Student: Let me start with the surface that the binder covers on its target, the Serine aminopeptidase S33 domain-containing protein. It looks mostly greasy: helices and loops rich in leucine, isoleucine, valine and proline, with a phenylalanine among them. Glycines and some polar or charged residues lie among these and around them. Here are the two sequences.

Target: MEEQENLLTETEIHYWGKTPEEEYYKQQGIRGSHSLYTSPRGLCLFTRSWLPISAAPPRGVICMVHGYGNDISWTFQSTAIFLAQKGFACYAIDIEAHGRSQGLKAYVPNVDLVIQDCVSFFNFIKQDPEFHGLPSFLYGESMGGAICLLIHLSNPRGFDGAILVAPMCKISENMKPRWPIPEILSFVAKFFPTLPIVPTADVLSKSIKVEEKKKIGLMNPMRYSGKPRLGTVVELVRVTDYLSKRLSDISIPFIVLHGSADVVTDPNVSRALYEEAKSKDKTIKIYDGMMHSLLFGETDENIEIVRGDILSWLNDRCQGN
Starting binder, 63 residues: MKFRAEVDGKTFYSEEDYYKYIQENYGDDAKLGVDYTNPATRKAAKFLRKLFKENGLIFIIIL

Computed backbone of the complex, before any changes:
């Protein structure tokens, strides 16, 4: 009820300012839209699309997944707008408990169910006759990168490629709690999974290089500002550990992009992904001195470099479109 | 419409007083959907806070 009223009646503030969303999309030369999608398990999930304005068919379809504590309506969409300006049809979903989607804020007890939600939505999109014969790509940032890789492992031939931005595909050794702490946390989480009690560093501050952009990040009305919930942390550790043991099973064509100064996700996890994946078509970009937020929090010059590499990678795989 | 919560032998007739008490005595934000009127929840919160402090644990949850 309250979530539906907020979507219908509020005057929204956006990361670009107070320009109404529809007017801003027109100024950017794209067609933006949003909708609600009911997942197979019955969750009401908020989705967005960003389409080229040209009558020509899109160059491909990009299915996008955001990271923990984020959403598709704040700065995440700046990349989707860019790709739509370059001729790609972009679709994204607020995952369970994030943004405008159903759930207890930032509570993700079972990532396997989130994967089912994403797969269901992305397959629904790809079945549109307008997209028949077009290449399809996964795009994921941080936790969303992990989700994209797990989507691929569940259906290895489902997508033509993946764009992985600072993906959470392994926990580095210096961040792992030592035995028996994980077992104690897992046991307590069975009884008190929603407790927002896990201490964490200031991830926003550590992710964003440009000070003015940190202020924009803090203004996100959907931002989860509480401590991580016990059950979510236990589940993210489980999923990341699982994924780290499955890197050699990854066969999708991919580009992985990571900043060398990233202290949120260790860039060595992207190196491990690149080295261990069996994909015949794999590309890694490690950007000297760049931080976690490659596509928003970096300087505009650096963002153009990262965007250029993503677009070049896509161009090479969308020839003839 | 009348708020009422009982914790640690105290009764709170105001959400503000209840949230302040929980913040001050349990270090947690009751607005995030956790029922601190349950004594098992309070005991678990105290145990976990001690565990994290004694082991110097800080998690980085990736965006």

What holds the starting design there?

Tutor: Nothing discussed here has been made or tested in a laboratory; the structures and the effects on binding are all computed. In the starting model, the binder's second helix sets Phe47, Leu48, Leu51 and Phe52 against target residues such as Ile181, Leu185, Val188 and Ile197, while Ala40, Thr41 and Ala44 meet the target's Phe192. The binder's C-terminal tail, from Leu57 to Leu63, runs over another greasy patch, and the backbone of Phe59 hydrogen-bonds to the target's Pro199 and Thr200. A loop around Leu32 reaches the target's Tyr224 and Arg229.

Student: Take the first mutant, then: Leu32 to Lys in that loop, with Ile58 to Pro in the tail.

Tutor: Predicted affinity hardly moves, so the starting design stays the best so far. Leu32 had packed against the target's Tyr224. Lys32 gives that up but keeps its backbone hydrogen bond to Arg229. Ile58 had rested on Thr200 and Ala201, whereas Pro58 has no steady contact. New contacts by the binder's Phe3, Val7 and Glu15 may offset those losses, though the pair can't tell us what either replacement does alone.

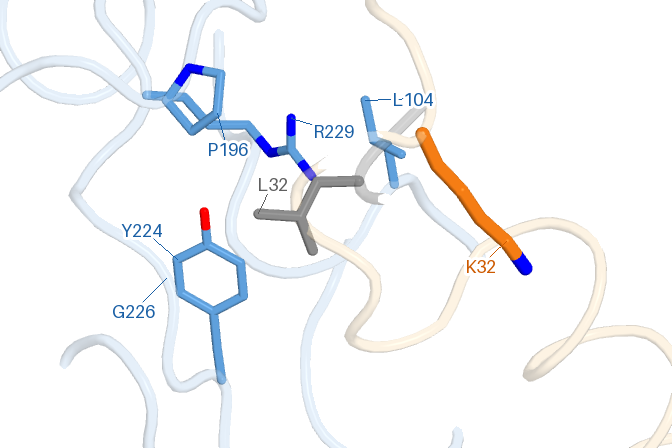
Leu32 to Lys, with the old side chain in gray, the new one in orange and target residues, including Leu104, Tyr224 and Arg229, in blue. Dashes in these pictures mark polar contacts in a single prediction; some don't hold up in repeat predictions, and the text doesn't count them.

Student: What about Leu51 to Asn together with Asn55 to His, both on the second helix?

Tutor: Predicted affinity falls sharply, and the mutant is dropped. Leu51 had packed on the target's Ile181, which Asn55 only grazed. With both replacements the model no longer settles on a dependable arrangement, so there are no new contacts to read. A likely factor is that polar asparagine is a poor substitute for leucine beside isoleucine, but His55 changed at the same time.

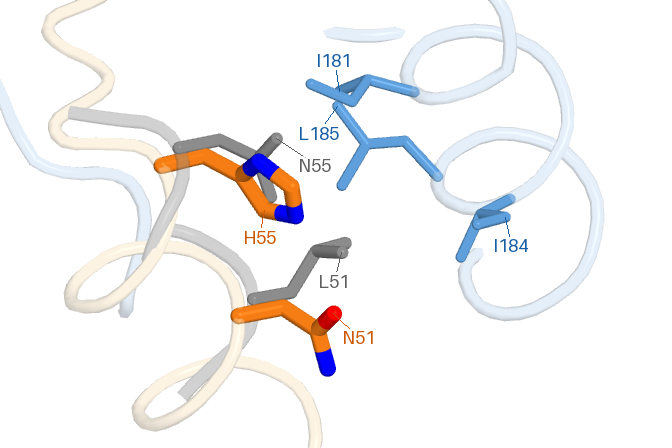
Leu51 to Asn and Asn55 to His, shown with the target's Ile181, Ile184 and Leu185.

Student: Next come Ala30 to Pro, in the loop before Leu32, and Ile62 to Ala, near the end of the tail.

Tutor: Predicted affinity rises, and this mutant becomes the best design so far. Position 30 has no steady contact before or after. Ile62 had only grazed Tyr68 and Met168. Ala62 packs on Met168, Val264 and His292, and its backbone hydrogen-bonds to Ser142. Nearby, Leu63 gains a backbone hydrogen bond to His292 and packs on Leu204. Perhaps the smaller side chain lets the tail sit closer, but Pro30 arrived with it and may share in the gain.

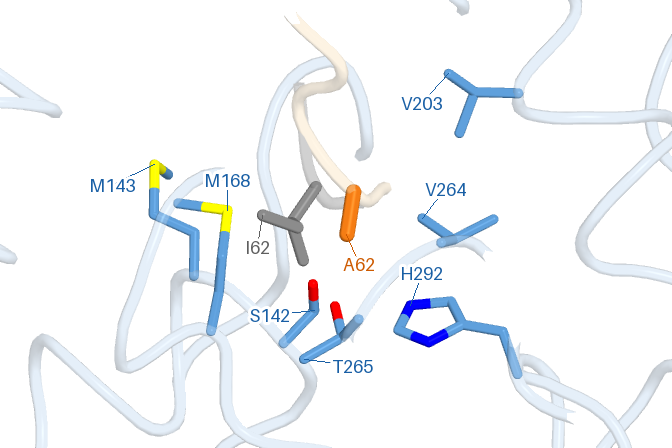
Ile62 to Ala, shown with target residues including Ser142, Met168, Val264 and His292.

Student: Now, on that design, Lys43 to Ala in the second helix and Ile60 to Phe in the tail.

Tutor: Predicted affinity falls, so neither is kept. Position 43 has no steady contact either way. Ile60 had packed on the target's Ala201 and Val264; Phe60 keeps both and adds Lys206 and Val263. Yet the backbone hydrogen bonds from Ala62 to Ser142 and from Leu63 to His292 disappear. Losing them may outweigh the extra packing.

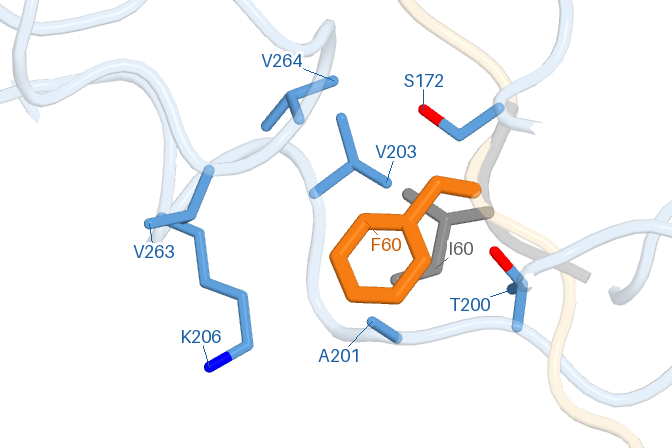
Ile60 to Phe in the mutant that also carries Lys43 to Ala, shown with target residues including Ala201, Lys206, Val263 and Val264.

Student: And Ile60 to Phe by itself?

Tutor: Predicted affinity falls here too, so Ile60 stays. Phe60 packs on Met175, Ala201 and Val263, where Ile60 had met Ala201 and Val264. That is no smaller a set of contacts, so they don't explain the drop. What this mutant does show is that the phenylalanine is unfavorable on its own in this design.

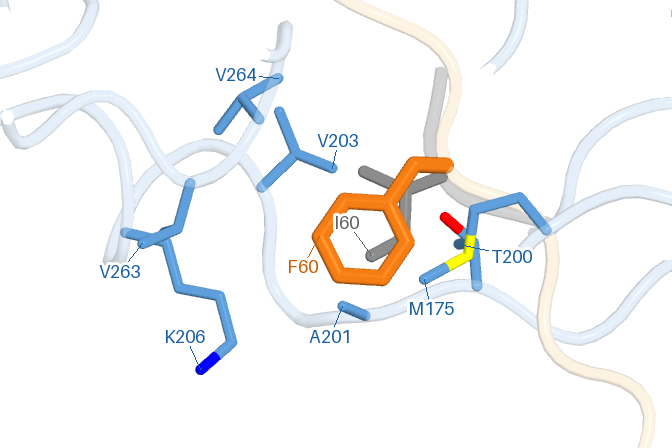
Ile60 to Phe as a single replacement, shown with target residues including Met175, Ala201, Val263 and Val264.

Student: Then try Ile60 to Phe with Glu6 to Lys, on the binder's first strand.

Tutor: Predicted affinity rises, and both replacements are carried forward in the new best design so far. Phe60 now packs on Met175, Ala201 and Lys206. Glu6 had no steady contact, and Lys6 only brushes Cys44. Near it, though, Phe3 now packs on Leu36, and Val7 on Cys44 and Gln102. Since Phe60 alone lowered the prediction, the benefit seems to depend on having Lys6 as well. The contacts don't show why, and Lys6 has not been tried alone.

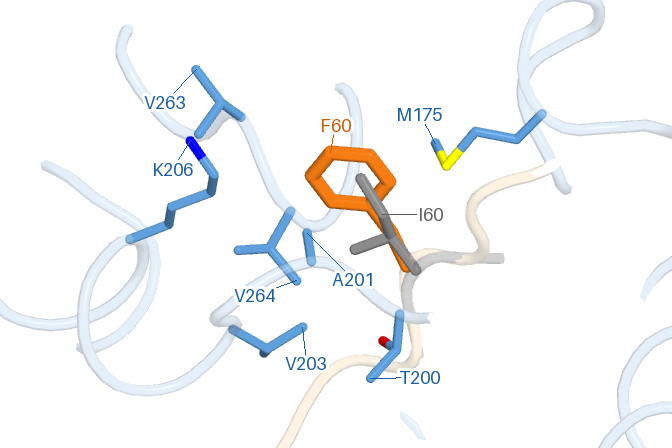
Ile60 to Phe in the mutant that also carries Glu6 to Lys, shown with target residues including Met175, Ala201 and Lys206.

Student: On that design, what do Ala5 to Leu, in the first strand, and Asp29 to Phe, in the loop, do?

Tutor: Predicted affinity falls a long way, and the mutant is set aside. Ala5 had lightly touched Leu36 and Cys44; Leu5 has no steady contact. Asp29 had been close to Arg229, while Phe29 packs on Gly226 instead. Phe3 and Val7 also lose their contacts with the target. Swapping an acidic residue near an arginine for a neutral one may hurt, but Leu5 could be just as responsible.

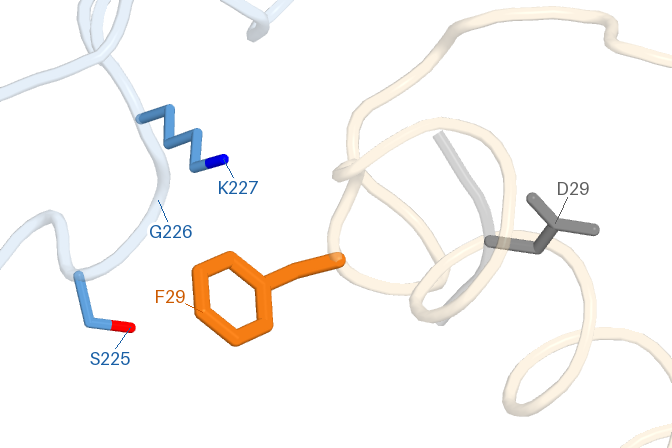
Asp29 to Phe, with the old binder laid onto the new pose and the target's Ser225, Gly226 and Lys227 drawn.

Student: Ala44 to Gln, a single replacement in the second helix?

Tutor: Predicted affinity falls heavily, so Ala44 remains. The alanine packs on the target's Phe192. With glutamine, the model gives no arrangement worth trusting. The likely reason is that a longer, polar side chain suits this spot beside a phenylalanine badly. Nothing else changed, so the predicted loss belongs to this replacement.

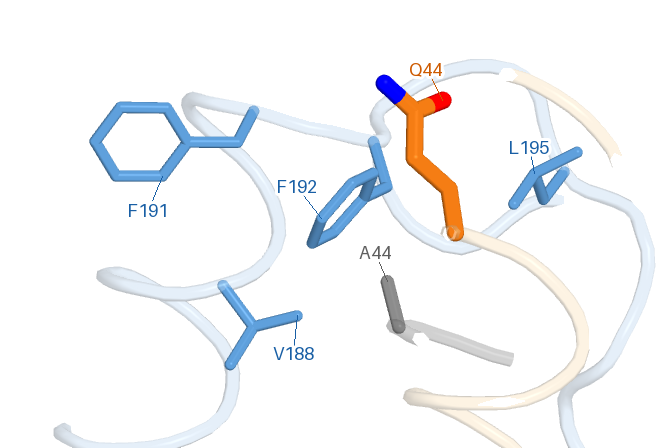
Ala44 to Gln, shown with the target's Val188, Phe191, Phe192 and Leu195.

Student: How about Phe3 to Tyr, near the N-terminus, and Phe59 to Met, in the tail?

Tutor: Predicted affinity drops steeply, and both phenylalanines stay. Phe3 had packed on Leu36; Tyr3 has no steady contact. Phe59 had packed on Pro177, Val198 and Val233, and Met59 keeps only Val198. The backbone hydrogen bonds of residue 59 to Pro199 and Thr200 survive, but the one to Ala201 goes. Lost greasy packing at both sites is a plausible cause, with no way to divide the blame.

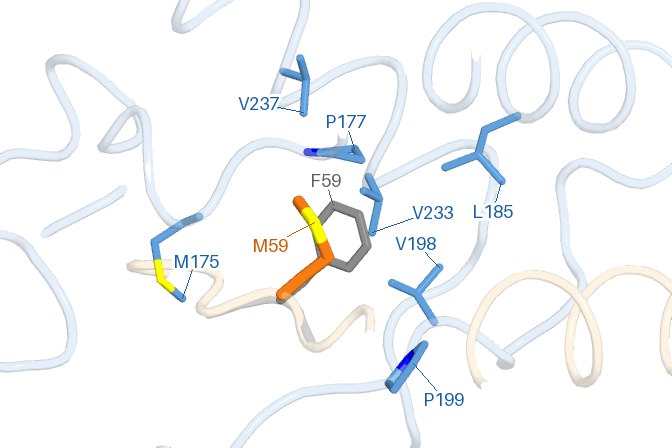
Phe59 to Met, shown with target residues including Pro177, Val198, Pro199 and Val233.

Student: Ala45 to Pro in the second helix, with Ile61 to Leu in the tail?

Tutor: Predicted affinity falls far, and the mutant goes no further. Ala45 had packed on Leu195, and Ile61 on Tyr68 and Pro228. Afterwards neither position can be placed with confidence. Proline generally disrupts the middle of a helix, which makes Pro45 the likelier culprit, but Leu61 was not tested separately.

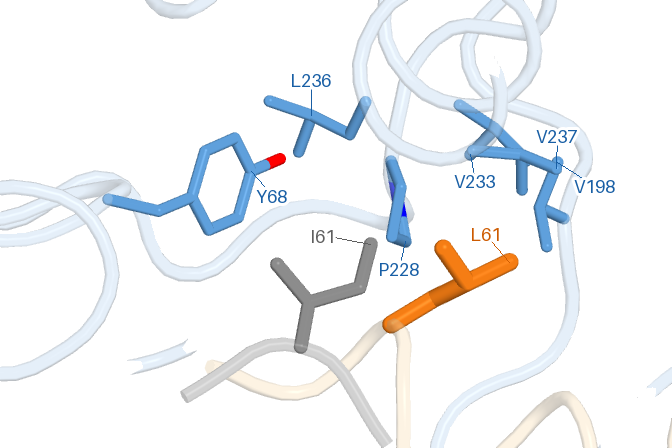
Ile61 to Leu, shown with target residues including Tyr68, Pro228 and Leu236.

Student: Phe52 to Tyr in the same helix, and Ala62 to Val?

Tutor: Predicted affinity falls by a wide margin, so Phe52 and Ala62 are kept. Phe52 had packed among Leu185, Ile197, Val198 and Pro199, and Ala62 on His292. The new model is too uncertain to show what replaces those contacts. Tyrosine would bring a polar hydroxyl into a greasy pocket, which may be costly, though the bulkier Val62 could also contribute.

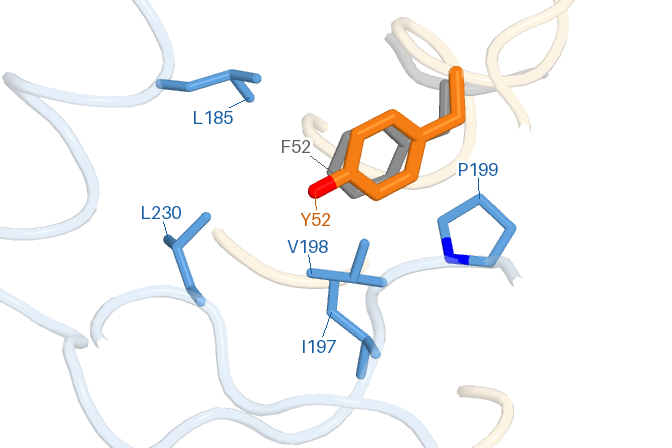
Phe52 to Tyr, shown with the target's Leu185, Ile197, Val198, Pro199 and Leu230.

Student: Leu32 to Lys again, but alone and on the current best?

Tutor: Predicted affinity rises, and Lys32 joins the best design so far. The backbone hydrogen bond to Arg229 is unchanged, and the new side chain packs on Leu104. Elsewhere, Pro30 now packs on Gly226, Leu63 on Gly69, and Ala62 gains a backbone-to-backbone hydrogen bond with Tyr68. Lysine's long carbon chain probably lets it rest against a leucine. In the first mutant, where Pro58 came along, Lys32 did not make that contact.

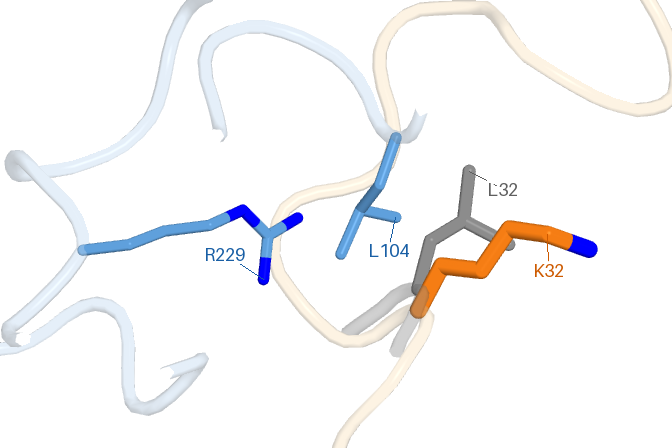
Leu32 to Lys as a single replacement, shown with the target's Leu104 and Arg229.

Student: With Lys32 in place, what of Tyr26 to Gln, on the first helix, and Asn55 to Trp, on the second?

Tutor: Predicted affinity falls, so the two are left out. Tyr26 had packed on Gln102 and Gly103; Gln26 instead uses its side chain to hydrogen-bond to the backbone of Ser101. Trp55 does pack on Ile181, which Asn55 only grazed. But Glu15 loses its hydrogen bond to His34, and Asp29 its backbone hydrogen bond to Arg229. The loss of an aromatic ring at position 26 may matter, but the pair leaves that open.

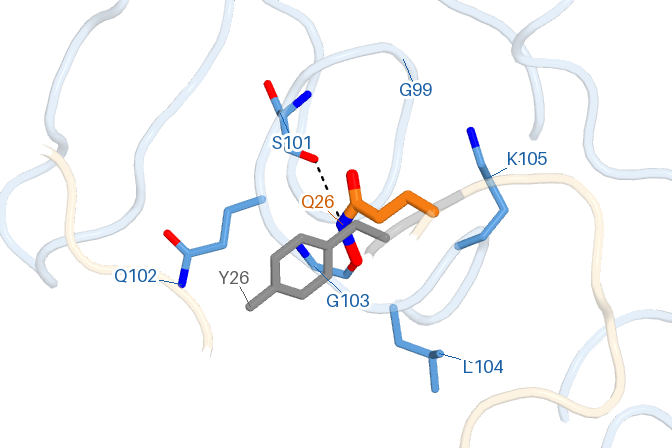
Tyr26 to Gln, shown with target residues including Ser101, Gln102 and Gly103.

Student: And Pro30 to Leu with Ile58 to Val?

Tutor: Predicted affinity falls sharply, and the best design so far stands. Pro30 had packed on Pro196, Tyr224 and Gly226, with a backbone hydrogen bond to Arg229; Leu30 keeps only Gly226. Val58 still packs on Thr200 and Ala201, and adds Pro199. Lys32 also loses Leu104. The disturbed loop looks like the more probable cause, although Val58 isn't cleared.

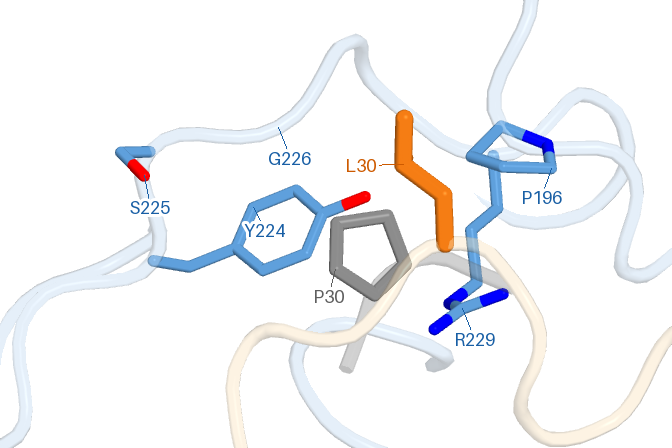
Pro30 to Leu, shown with target residues including Pro196, Tyr224, Gly226 and Arg229.

Student: So which design comes out on top?

Tutor: The one carrying Glu6 to Lys, Ala30 to Pro, Leu32 to Lys, Ile60 to Phe and Ile62 to Ala. Its predicted affinity is far above that of the starting design.

Final binder: MKFRAKVDGKTFYSEEDYYKYIQENYGDDPKKGVDYTNPATRKAAKFLRKLFKENGLIFFIAL

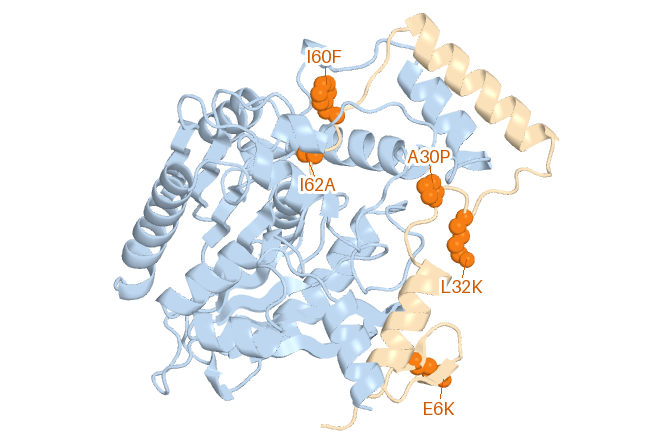
The whole final complex, with the target in pale blue, the binder in pale orange and the side chains that differ from the start as orange spheres.

Student: What does this target want from a binder, then?

Tutor: The predictions favor a greasy second helix: Leu48, Leu51 and Phe52 against Ile181, Leu185, Val188 and Ile197, with small Ala44 and Ala45 beside Phe192 and Leu195. Glutamine at 44 is clearly disfavored. Asparagine at 51, tyrosine at 52 and proline at 45 look risky, though each was tried with a partner.

In the tail, they favor Phe59 for its packing and backbone hydrogen bonds, and probably a small residue at 62. Phe60 is favored only alongside Lys6; alone, it lowered the prediction.

In the loop, Lys32 helps once the other gains are in place, while Pro30 and an acidic Asp29 near Arg229 seem worth keeping. At the other edge, an aromatic Tyr26 by Gln102 and a greasy Phe3 by Leu36 also look useful, with the same doubt about paired changes. The broad advice is to match greasy with greasy, keep side chains small where the helix meets Phe192, and not to assume that a bigger side chain or an extra contact will raise predicted affinity.